# Side-chain changes in a minibinder directed at an HPt domain protein

The target is a protein from Burkholderiales that contains a histidine phosphotransfer (HPt) domain. Its sequence, which may cover only one domain of the protein, is: MLIREEPFVRTPRSSRGRLPMTDLKPTLSPAITAATAPAGAPLVTVLDAKALAGLTQLDPTGANRLMQRVLTTYRGSLERLLSQMTHARQQSDMAALRLVTHTLKSSSASVGALALSVLCGDAEKSIREGQLDQLPSMLDHLAAEAARVDAAVLQLLSDK

The starting design is a helical minibinder of 71 residues: SPRLEARLRRLYRRLLRLLDRDERLDARRKAGGVSRREARRQEERFMRSFGELVSGLAAALRRRRRMAAMQ

Co-folded model of the target and the binder:
């Protein structure tokens, strides 16, 4: 288990001109996160402890390194899906956006990223119902939460 | 519930096998043992299977918590 009590650091200040409909690449730059970060959300408020405990209970001795492997895989999935979201936004590809948000919804819930999962579900619903007026803002909030989730997961994995 | 516990065990074993398999494939991808197109296909298939398994597992774990709370 790789839990560390370290607050999620705030998004850096290198650029501030991002528009709605512009994909947010997850701000995963260690230098930006480390150098300009204000106190961020605690790990426990970004990742649900009950979900993480559920995963731990499946591999209680740690013999299969389940938590480490699931979280490492989730980070890779998150990065790839956010990149796909960026591309789909640039192309106005609503079917691709729906697939990305659907996939992220369930995988995020499984690792305890419940706020991100809700944001994905809301975006998916808006796309399905053709209610696109707020979609750019919803996707911006989704990307911001995804950055917080990634930082929290990285913190868990770095506790060695 | 015996049915729920059996489902959890099946999903857990499937997840372990999926992770084991992709770690072997990933070692080959990183060593340059497959084309870029094949690597992309392997990664996409893995991510889809991973998402399906962890979703099913999370749902089963939530159900177990709810059933335990009713006891």
């Amino acid at each position: 288990m790789l839990i560390r009590e370290e607050p999620f650091v705030r998004t850096p200040r290198s650029s501030r001109g991002r528009l709605p409909m512009t994909d947010l690449k997850p701000t995963l730059s260690p230098a930006i996160t480390a150098a300009t970060a204000p106190a961020g959300a605690p790990l426990v408020t970004v990742l649900d402890a009950k979900a993480l405990a559920g995963l731990t209970q499946l591999d209680p001795t740690g013999a299969n390194r389940l938590m480490q492997r699931v979280l490492t895989t989730y980070r890779g999935s998150l990065e790839r899906l956010l990149s796909q979201m960026t591309h789909a936004r640039q192309q106005s590809d609503m079917a691709a956006l729906r697939l990305v948000t659907h996939t992220l919804k369930s995988s995020s819930a499984s690792v305890g990223a419940l706020a991100l999962s809700v944001l994905c579900g809301d975006a998916e619903k808006s796309i399905r119902e053709g209610q696109l007026d707020q979609l750019p803002s919803m996707l911006d909030h989704l990307a911001a939460e995804a950055a917080r989730v990634d930082a929290a997961v990285l913190q868990l994995l770095s506790d060695k | 519930s015996p049915r729920l516990e059996a489902r959890l065990r099946r999903l857990y074993r499937r997840l372990l096998r999926l992770l084991d398999r992709d770690e072997r494939l990933d070692a080959r991808r990183k060593a340059g043992g497959v084309s870029r197109r094949e690597a992309r296909r392997q990664e996409e298939r893995f991510m889809r299977s991973f998402g399906e398994l962890v979703s099913g597992l999370a749902a089963a774990l939530r159900r177990r918590r709810r059933m335990a709370a009713m006891q």

The target site is almost entirely helical. It combines nonpolar residues (Leu58, Leu66, Val70) and small hydroxyl-bearing ones (Thr73, Ser77, Ser107, Ser110) with the positive charges of Arg69 and Arg80. From the binder's first helix, Tyr12 hydrogen-bonds to Asn64 in a target loop, while Asp20 and Glu23 form salt bridges with target Arg69. From its second helix, Glu43 pairs with target Arg80, and Phe46, Met47, Phe50, Val54 and Leu57 present a hydrophobic face.

All structures and outcomes here are computed rather than measured, with each effect judged by comparing predicted interfaces. Each mutant is made from, and compared with, the best design so far, called the parent.

## Leu61→Ala/Arg64→Gln

This mutant ranks level with the parent, which is retained. Near the end of the second helix, Ala61 gives up the leucine's packing against target Gly54, and Gln64 loses the hydrogen bond to target Gln57. The binder shifts and its Asp22 and Asp26 pair with target Arg80, which may offset these losses.

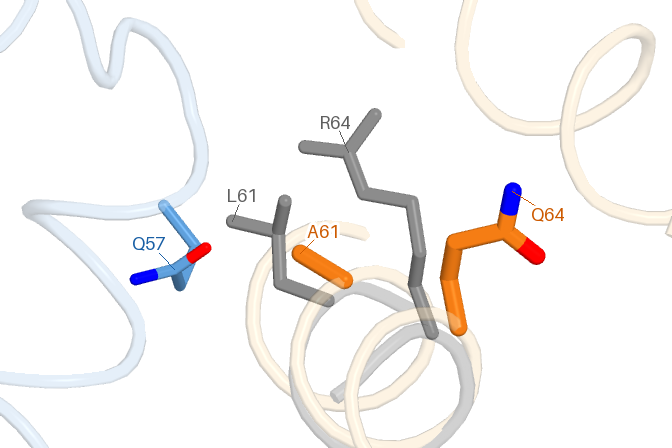
Leu61→Ala/Arg64→Gln near target Gln57, with the old binder laid onto the new pose, old side chains in gray, new ones in orange and target residues in blue. The close-ups each come from a single predicted structure, whose polar contacts are dashed; the text counts only contacts that most of the models share.

## Asp26→Glu/Ser55→Arg

These changes are predicted to diminish binding. Neither acid at binder position 26 holds a steady contact, and Arg55 only grazes target Ser106 and Ser110. Binder Val54 leaves target Ser107 as the pose shifts, but the contacts offer little further explanation.

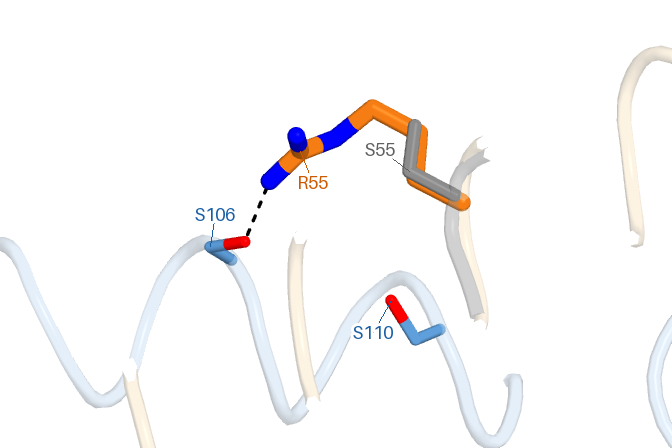
Ser55→Arg beside target Ser106 and Ser110, with the old binder superposed on the new pose.

## Leu16→Gln/Phe50→Leu

The ranking is essentially unchanged, and neither change is kept. Binder residue 16 no longer rests against target Asn64, and the smaller Leu50 reaches target Val70 but not Thr73. New hydrophobic contacts from binder Leu15 and Leu19 to target Val70 may compensate.

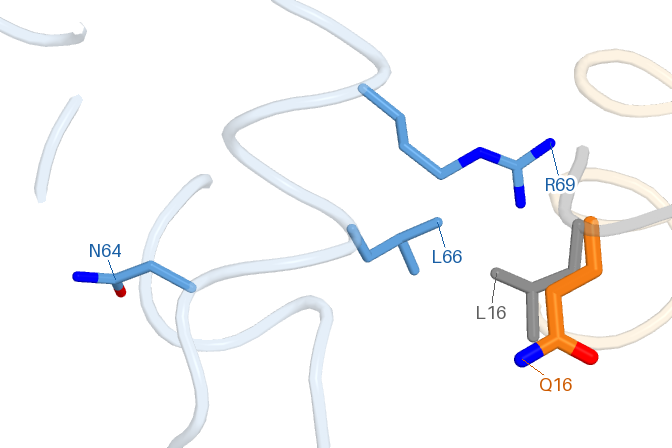
Leu16→Gln with target Asn64, Leu66 and Arg69.

## Leu15→Phe/Glu23→Ile

The modelled interface deteriorates sharply with these first-helix changes. Phe15 keeps the contact with target Leu66 and adds Val70, but Ile23 cannot replace the glutamate's salt bridge to target Arg69. The lost charge pair plausibly outweighs the extra packing, although the bulkier ring may share responsibility.

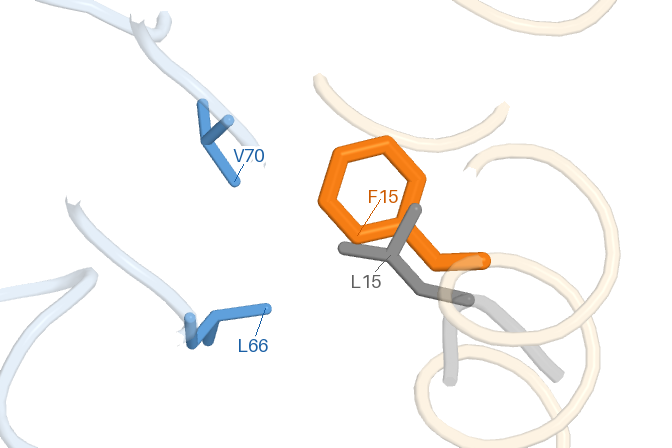
Leu15→Phe beside target Leu66 and Val70.

## Glu43→Asp/Glu44→Arg

This mutant ranks higher and becomes the parent. In the second helix, Asp43 preserves the salt bridge to target Arg80, while the long Arg44 side chain reaches target Leu99 from a position that had no steady contact. The pose shifts, also pairing binder Asp26 with target Arg80. The broader footprint may explain the gain, but neither change is tested alone.

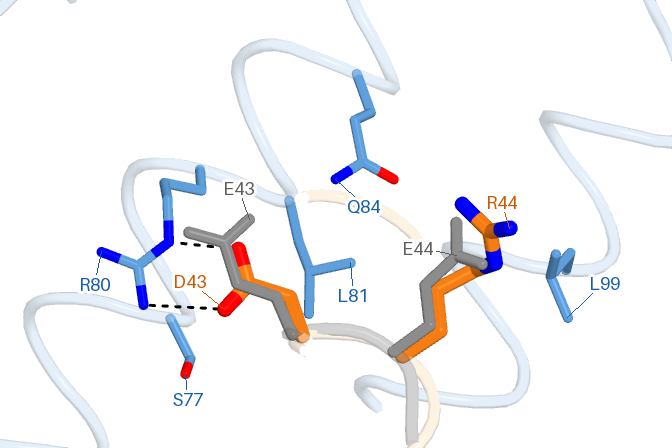
Glu43→Asp/Glu44→Arg among target Ser77, Arg80, Leu81, Gln84 and Leu99, with the old binder laid onto the new pose.

## Asp43→Glu/Arg64→Gln

Predicted binding falls steeply. Glu43 still pairs with target Arg80, though it packs against target Ser77 instead and hydrogen-bonds to it. Gln64 loses only a marginal contact with target Gln57. Such small differences do not explain the size of the drop.

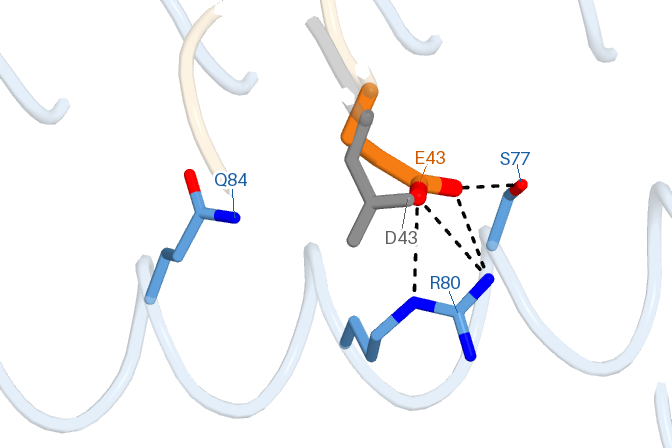
Asp43→Glu with target Ser77, Arg80 and Gln84.

## Asp22→Leu/Asp43→Glu

The modelled interface improves, and both changes are carried forward. Leu22 replaces a charged side chain against target Thr73, whose methyl group may suit a nonpolar neighbor. The longer Glu43 bonds to both target Ser77 and Arg80, and binder Arg44 and Arg48 gain target Leu81 and His102, respectively. Since Asp43→Glu also appears in the preceding mutant, the accompanying change seems to decide the outcome.

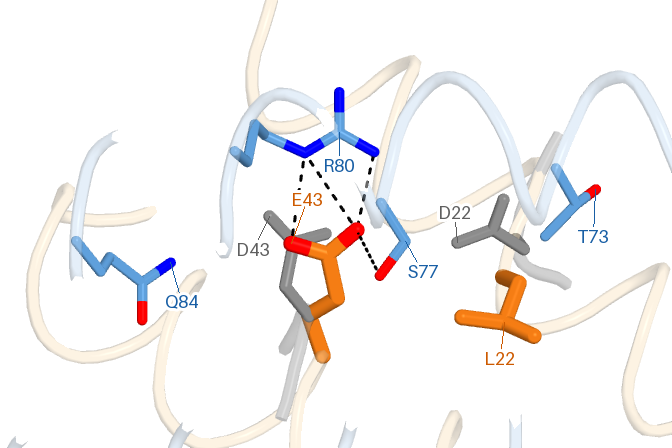
Asp22→Leu/Asp43→Glu with target Thr73, Ser77, Arg80 and Gln84.

## Arg48→Lys/Arg64→Asn

This pair ranks lower than the new parent. Lys48 conserves the charge and the contact with target His102 but loses target Thr103, suggesting that arginine's broad guanidinium group covers this patch better. Asn64 also gives up the faint contact with target Gln57.

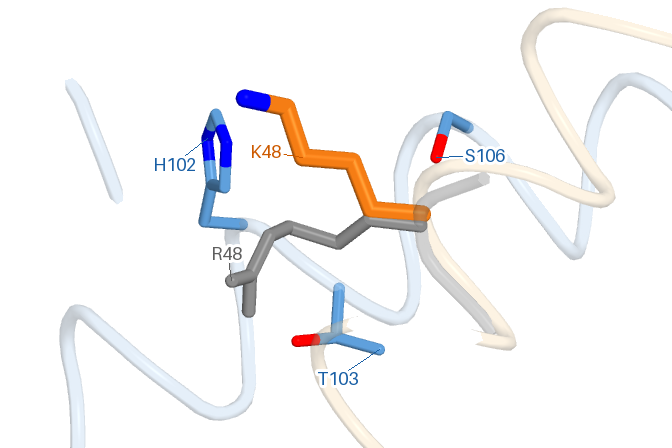
Arg48→Lys near target His102, Thr103 and Ser106.

## Leu15→Trp/Leu19→Gln

Predicted binding is about the same, so the parent stays. The binder nevertheless adopts a different pose. Its residue 15 moves from target Leu66 to Thr73, Tyr74, Ser107 and Val111, its residue 19 leaves target Arg69 and Val70, and both new side chains hydrogen-bond to target Ser77. The tie therefore says little about their fit in the parent's pose.

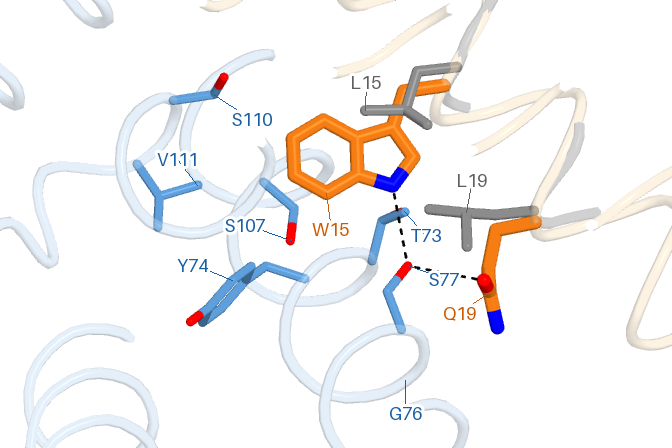
Leu15→Trp/Leu19→Gln around target Thr73, Tyr74, Ser77, Ser107 and Val111, with the old binder superposed on the new pose.

## Asp26→Phe/Arg64→Leu

With these two hydrophobic replacements, the modelled interface deteriorates. Phe26 lies against target Thr73 and Arg80 but sacrifices the salt bridge to the latter, and Leu64 finds no steady partner. Packing may be a poor substitute for complementary charge here.

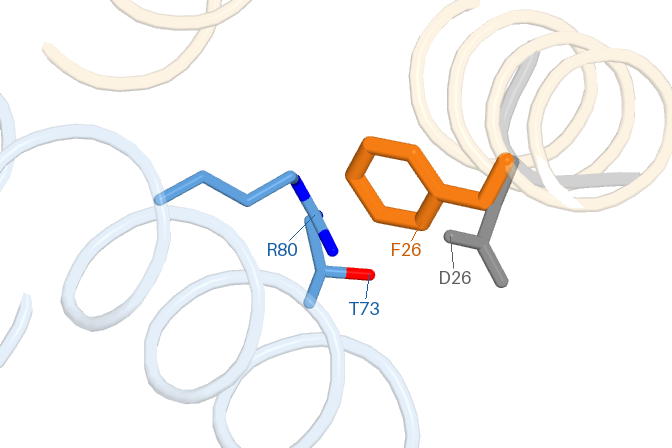
Asp26→Phe beside target Thr73 and Arg80, with the old binder laid onto the new pose.

## Glu23→Thr/Glu43→Tyr

The mutant ranks far lower, and the binder can no longer be placed reliably. In the parent, these glutamates tie the first helix to target Arg69 and the second to target Arg80. Neutralizing both probably removes an anchor from each helix.

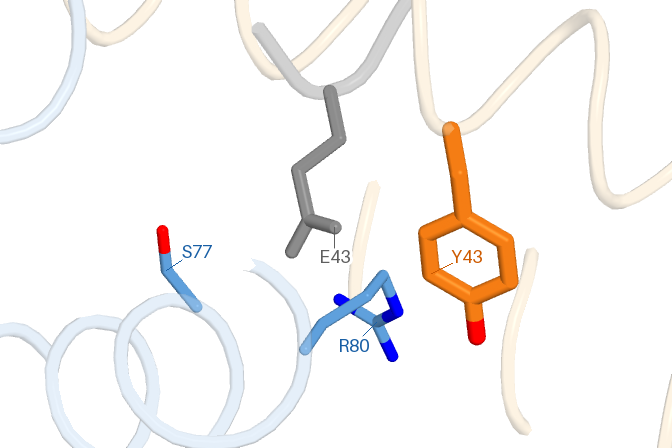
Glu43→Tyr with target Ser77 and Arg80.

## Leu19→Asp/Glu43→Arg

These changes are predicted to diminish binding greatly. The pose is uncertain, so any explanation rests on the parent's contacts. Asp19 would put a charge where leucine covers target Arg69, Val70 and Thr73, and Arg43 would face target Arg80 with a like charge.

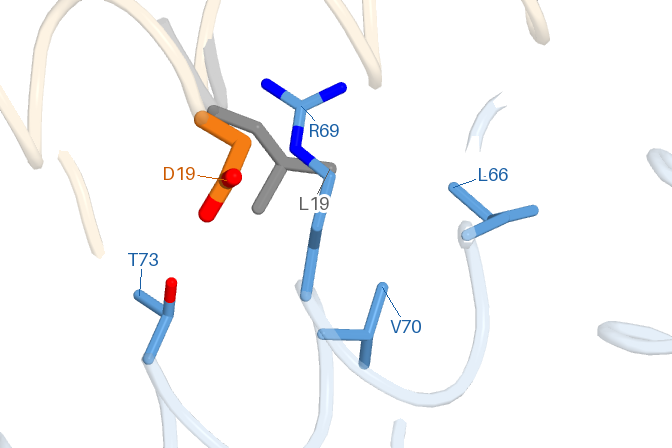
Leu19→Asp near target Leu66, Arg69, Val70 and Thr73, with the mutant laid onto the parent's pose.

## Leu15→Arg/Asp26→Glu

The modelled interface deteriorates severely. Arg15 leaves target Leu66 and hydrogen-bonds to the backbone of target Leu58, while Glu26 switches from target Arg80 to Arg69. Binder Tyr12 loses target Leu58, Asn64 and Leu66, so the new polar contacts appear to come at the cost of the first helix's seating.

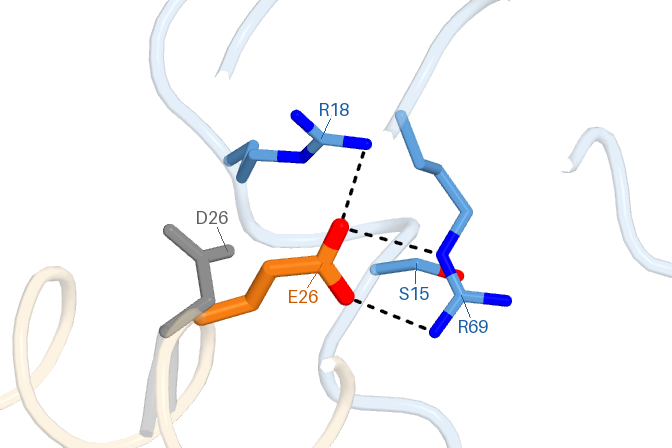
Asp26→Glu with target Ser15, Arg18 and Arg69, with the old binder superposed on the new pose.

## Leu19→Phe/Phe50→Leu

This exchange ranks lower. Phe19 keeps target Arg69 and Val70 but loses Thr73, and Leu50 only brushes the target where phenylalanine rested against its Val70 and Ser107. Binder Tyr12 also trades its hydrogen bond to target Asn64 for one to the Leu58 backbone. Composition is unchanged, so the placement of hydrophobic bulk seems to matter.

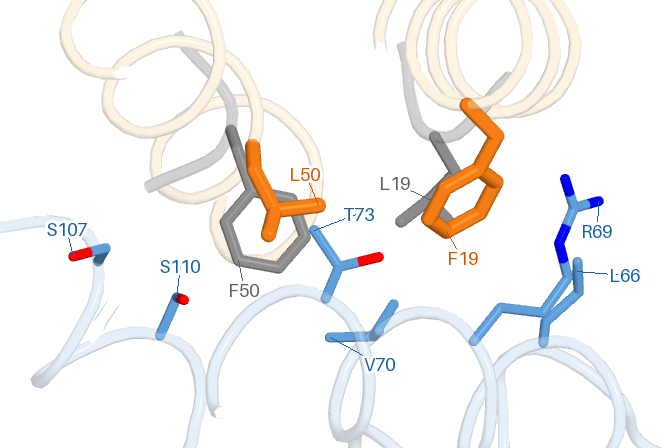
Leu19→Phe/Phe50→Leu among target Leu66, Arg69, Val70, Thr73, Ser107 and Ser110.

## Leu15→Ile/Met47→Ala

A large loss of binding is predicted. The β-branched Ile15 scarcely reaches target Leu66, and Ala47 meets target Thr103 in place of the methionine's partners, Tyr74 and Ser77. Binder Arg44 loses target Leu81 and Gln84 as the pose shifts, suggesting that reduced reach disturbs neighboring contacts too.

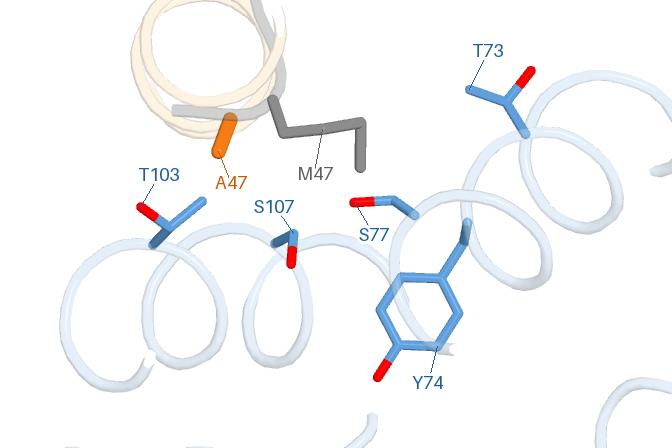
Met47→Ala with target Thr73, Tyr74, Ser77, Thr103 and Ser107.

## Glu43→Ile/Met47→Leu

The mutant ranks below the parent. Ile43 still touches target Arg80 but can neither pair with its charge nor hydrogen-bond to target Ser77. Leu47 loses target Tyr74, and the bridge from binder Asp26 to target Arg80 also disappears. Depriving that arginine of both acids is a likely cost.

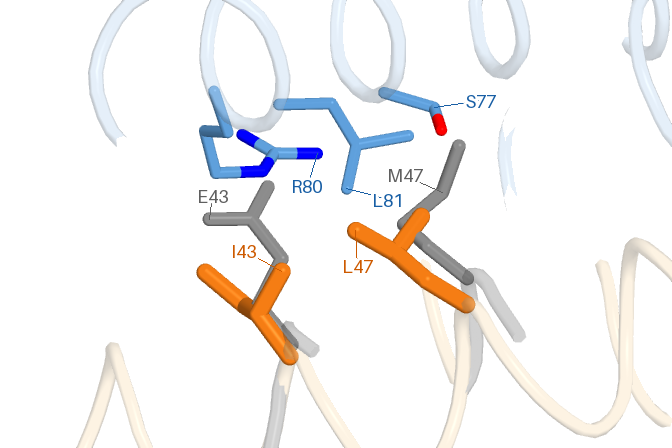
Glu43→Ile/Met47→Leu near target Ser77, Arg80 and Leu81, with the old binder laid onto the new pose.

## Arg40→Thr/Gly51→Ile

The ranking holds steady, and the changes are not adopted. Ile51 packs against target Ser106 and Ser107, which glycine hardly reached, while Thr40 loses target Gln84. Binder Leu19 and Leu22 also leave target Thr73, so gains and losses may cancel.

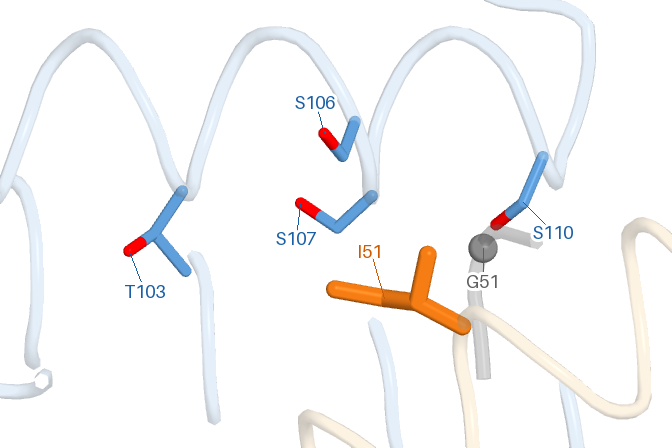
Gly51→Ile beside target Thr103, Ser106, Ser107 and Ser110.

## Arg28→Met/Leu61→Ala

These changes are predicted to boost binding, and the mutant becomes the parent. Binder residue 28 has no steady contact before or after, and Ala61 keeps target Gly54 while releasing Leu58. Binder Phe50 gains target Thr73 and Tyr74, and binder Val54 gains target Leu55. A smaller residue at 61 may let the second helix settle closer, although it gave no net gain alongside Arg64→Gln.

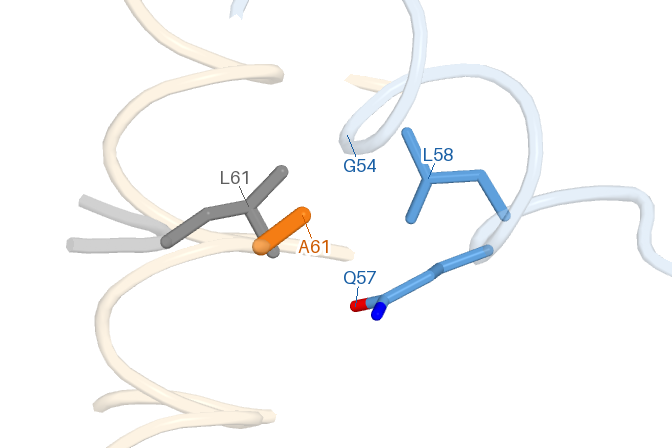
Leu61→Ala with target Gly54, Gln57 and Leu58.

## Arg21→Ile/Arg64→Gln

This mutant ranks much lower. Neither residue at binder position 21 engages the target steadily, and Gln64 loses a glancing contact with target Gln57. Farther away, binder Met47 and Phe50 both leave target Tyr74. That may contribute, but the local contacts do not show why it happens.

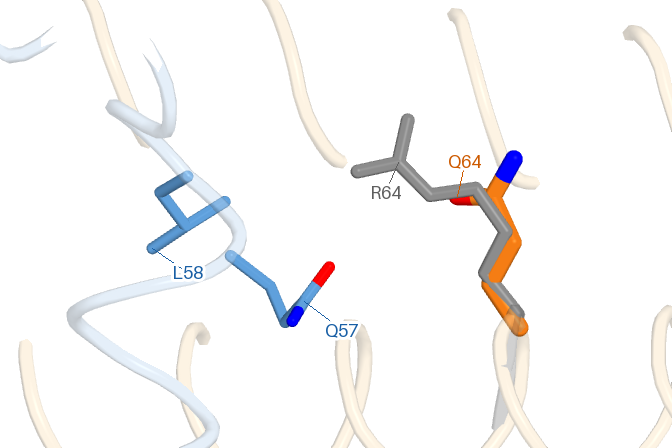
Arg64→Gln near target Gln57 and Leu58.

## Asp22→Leu/Arg28→Met/Glu44→Arg/Leu61→Ala

The best design carries these four changes, with position 43 restored to glutamate. It ranks far higher than the start and has a confidently predicted interface. Its sequence is: SPRLEARLRRLYRRLLRLLDRLERLDAMRKAGGVSRREARRQERRFMRSFGELVSGLAAAARRRRRMAAMQ

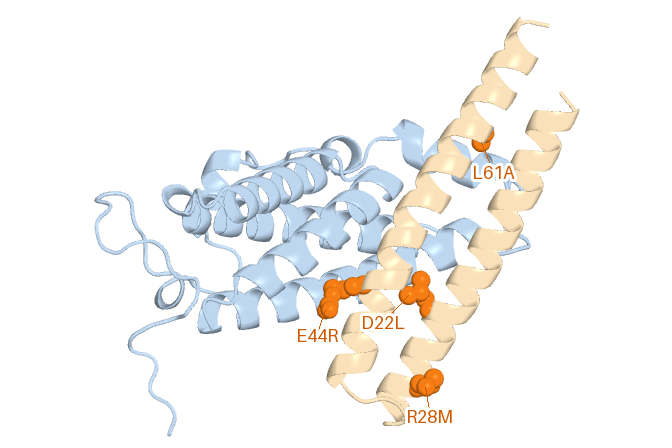
The whole final complex, with the target in pale blue, the binder in pale orange and side chains that differ from the start as orange spheres.

Because the changes come in pairs, preferences at single positions remain inferences. The predictions favor acids facing the target's two arginines: binder Asp20 and Glu23 at Arg69, and binder Asp26 and Glu43 at Arg80. They also favor well-fitted hydrophobic side chains, with binder Leu19 and Leu22 over target Thr73, the long Met47 on target Tyr74 and Ser77, and the aromatic Phe50 across target Val70, Thr73, Tyr74 and Val111. At one edge, binder Tyr12 and Leu57 cover target Leu58, and a small residue suffices at binder position 61. At the other, the long binder Arg44 and Arg48 reach target Leu81, Gln84, Leu99, His102 and Thr103.

The predictions disfavor mutants that remove the binder's acids at 23, 26 or 43, lengthen Asp26, place charge at 15 or 19, or shorten Met47. They also favor keeping binder Arg64 despite its meager contacts, since mutants that replace it at best tie with their parent and usually rank lower.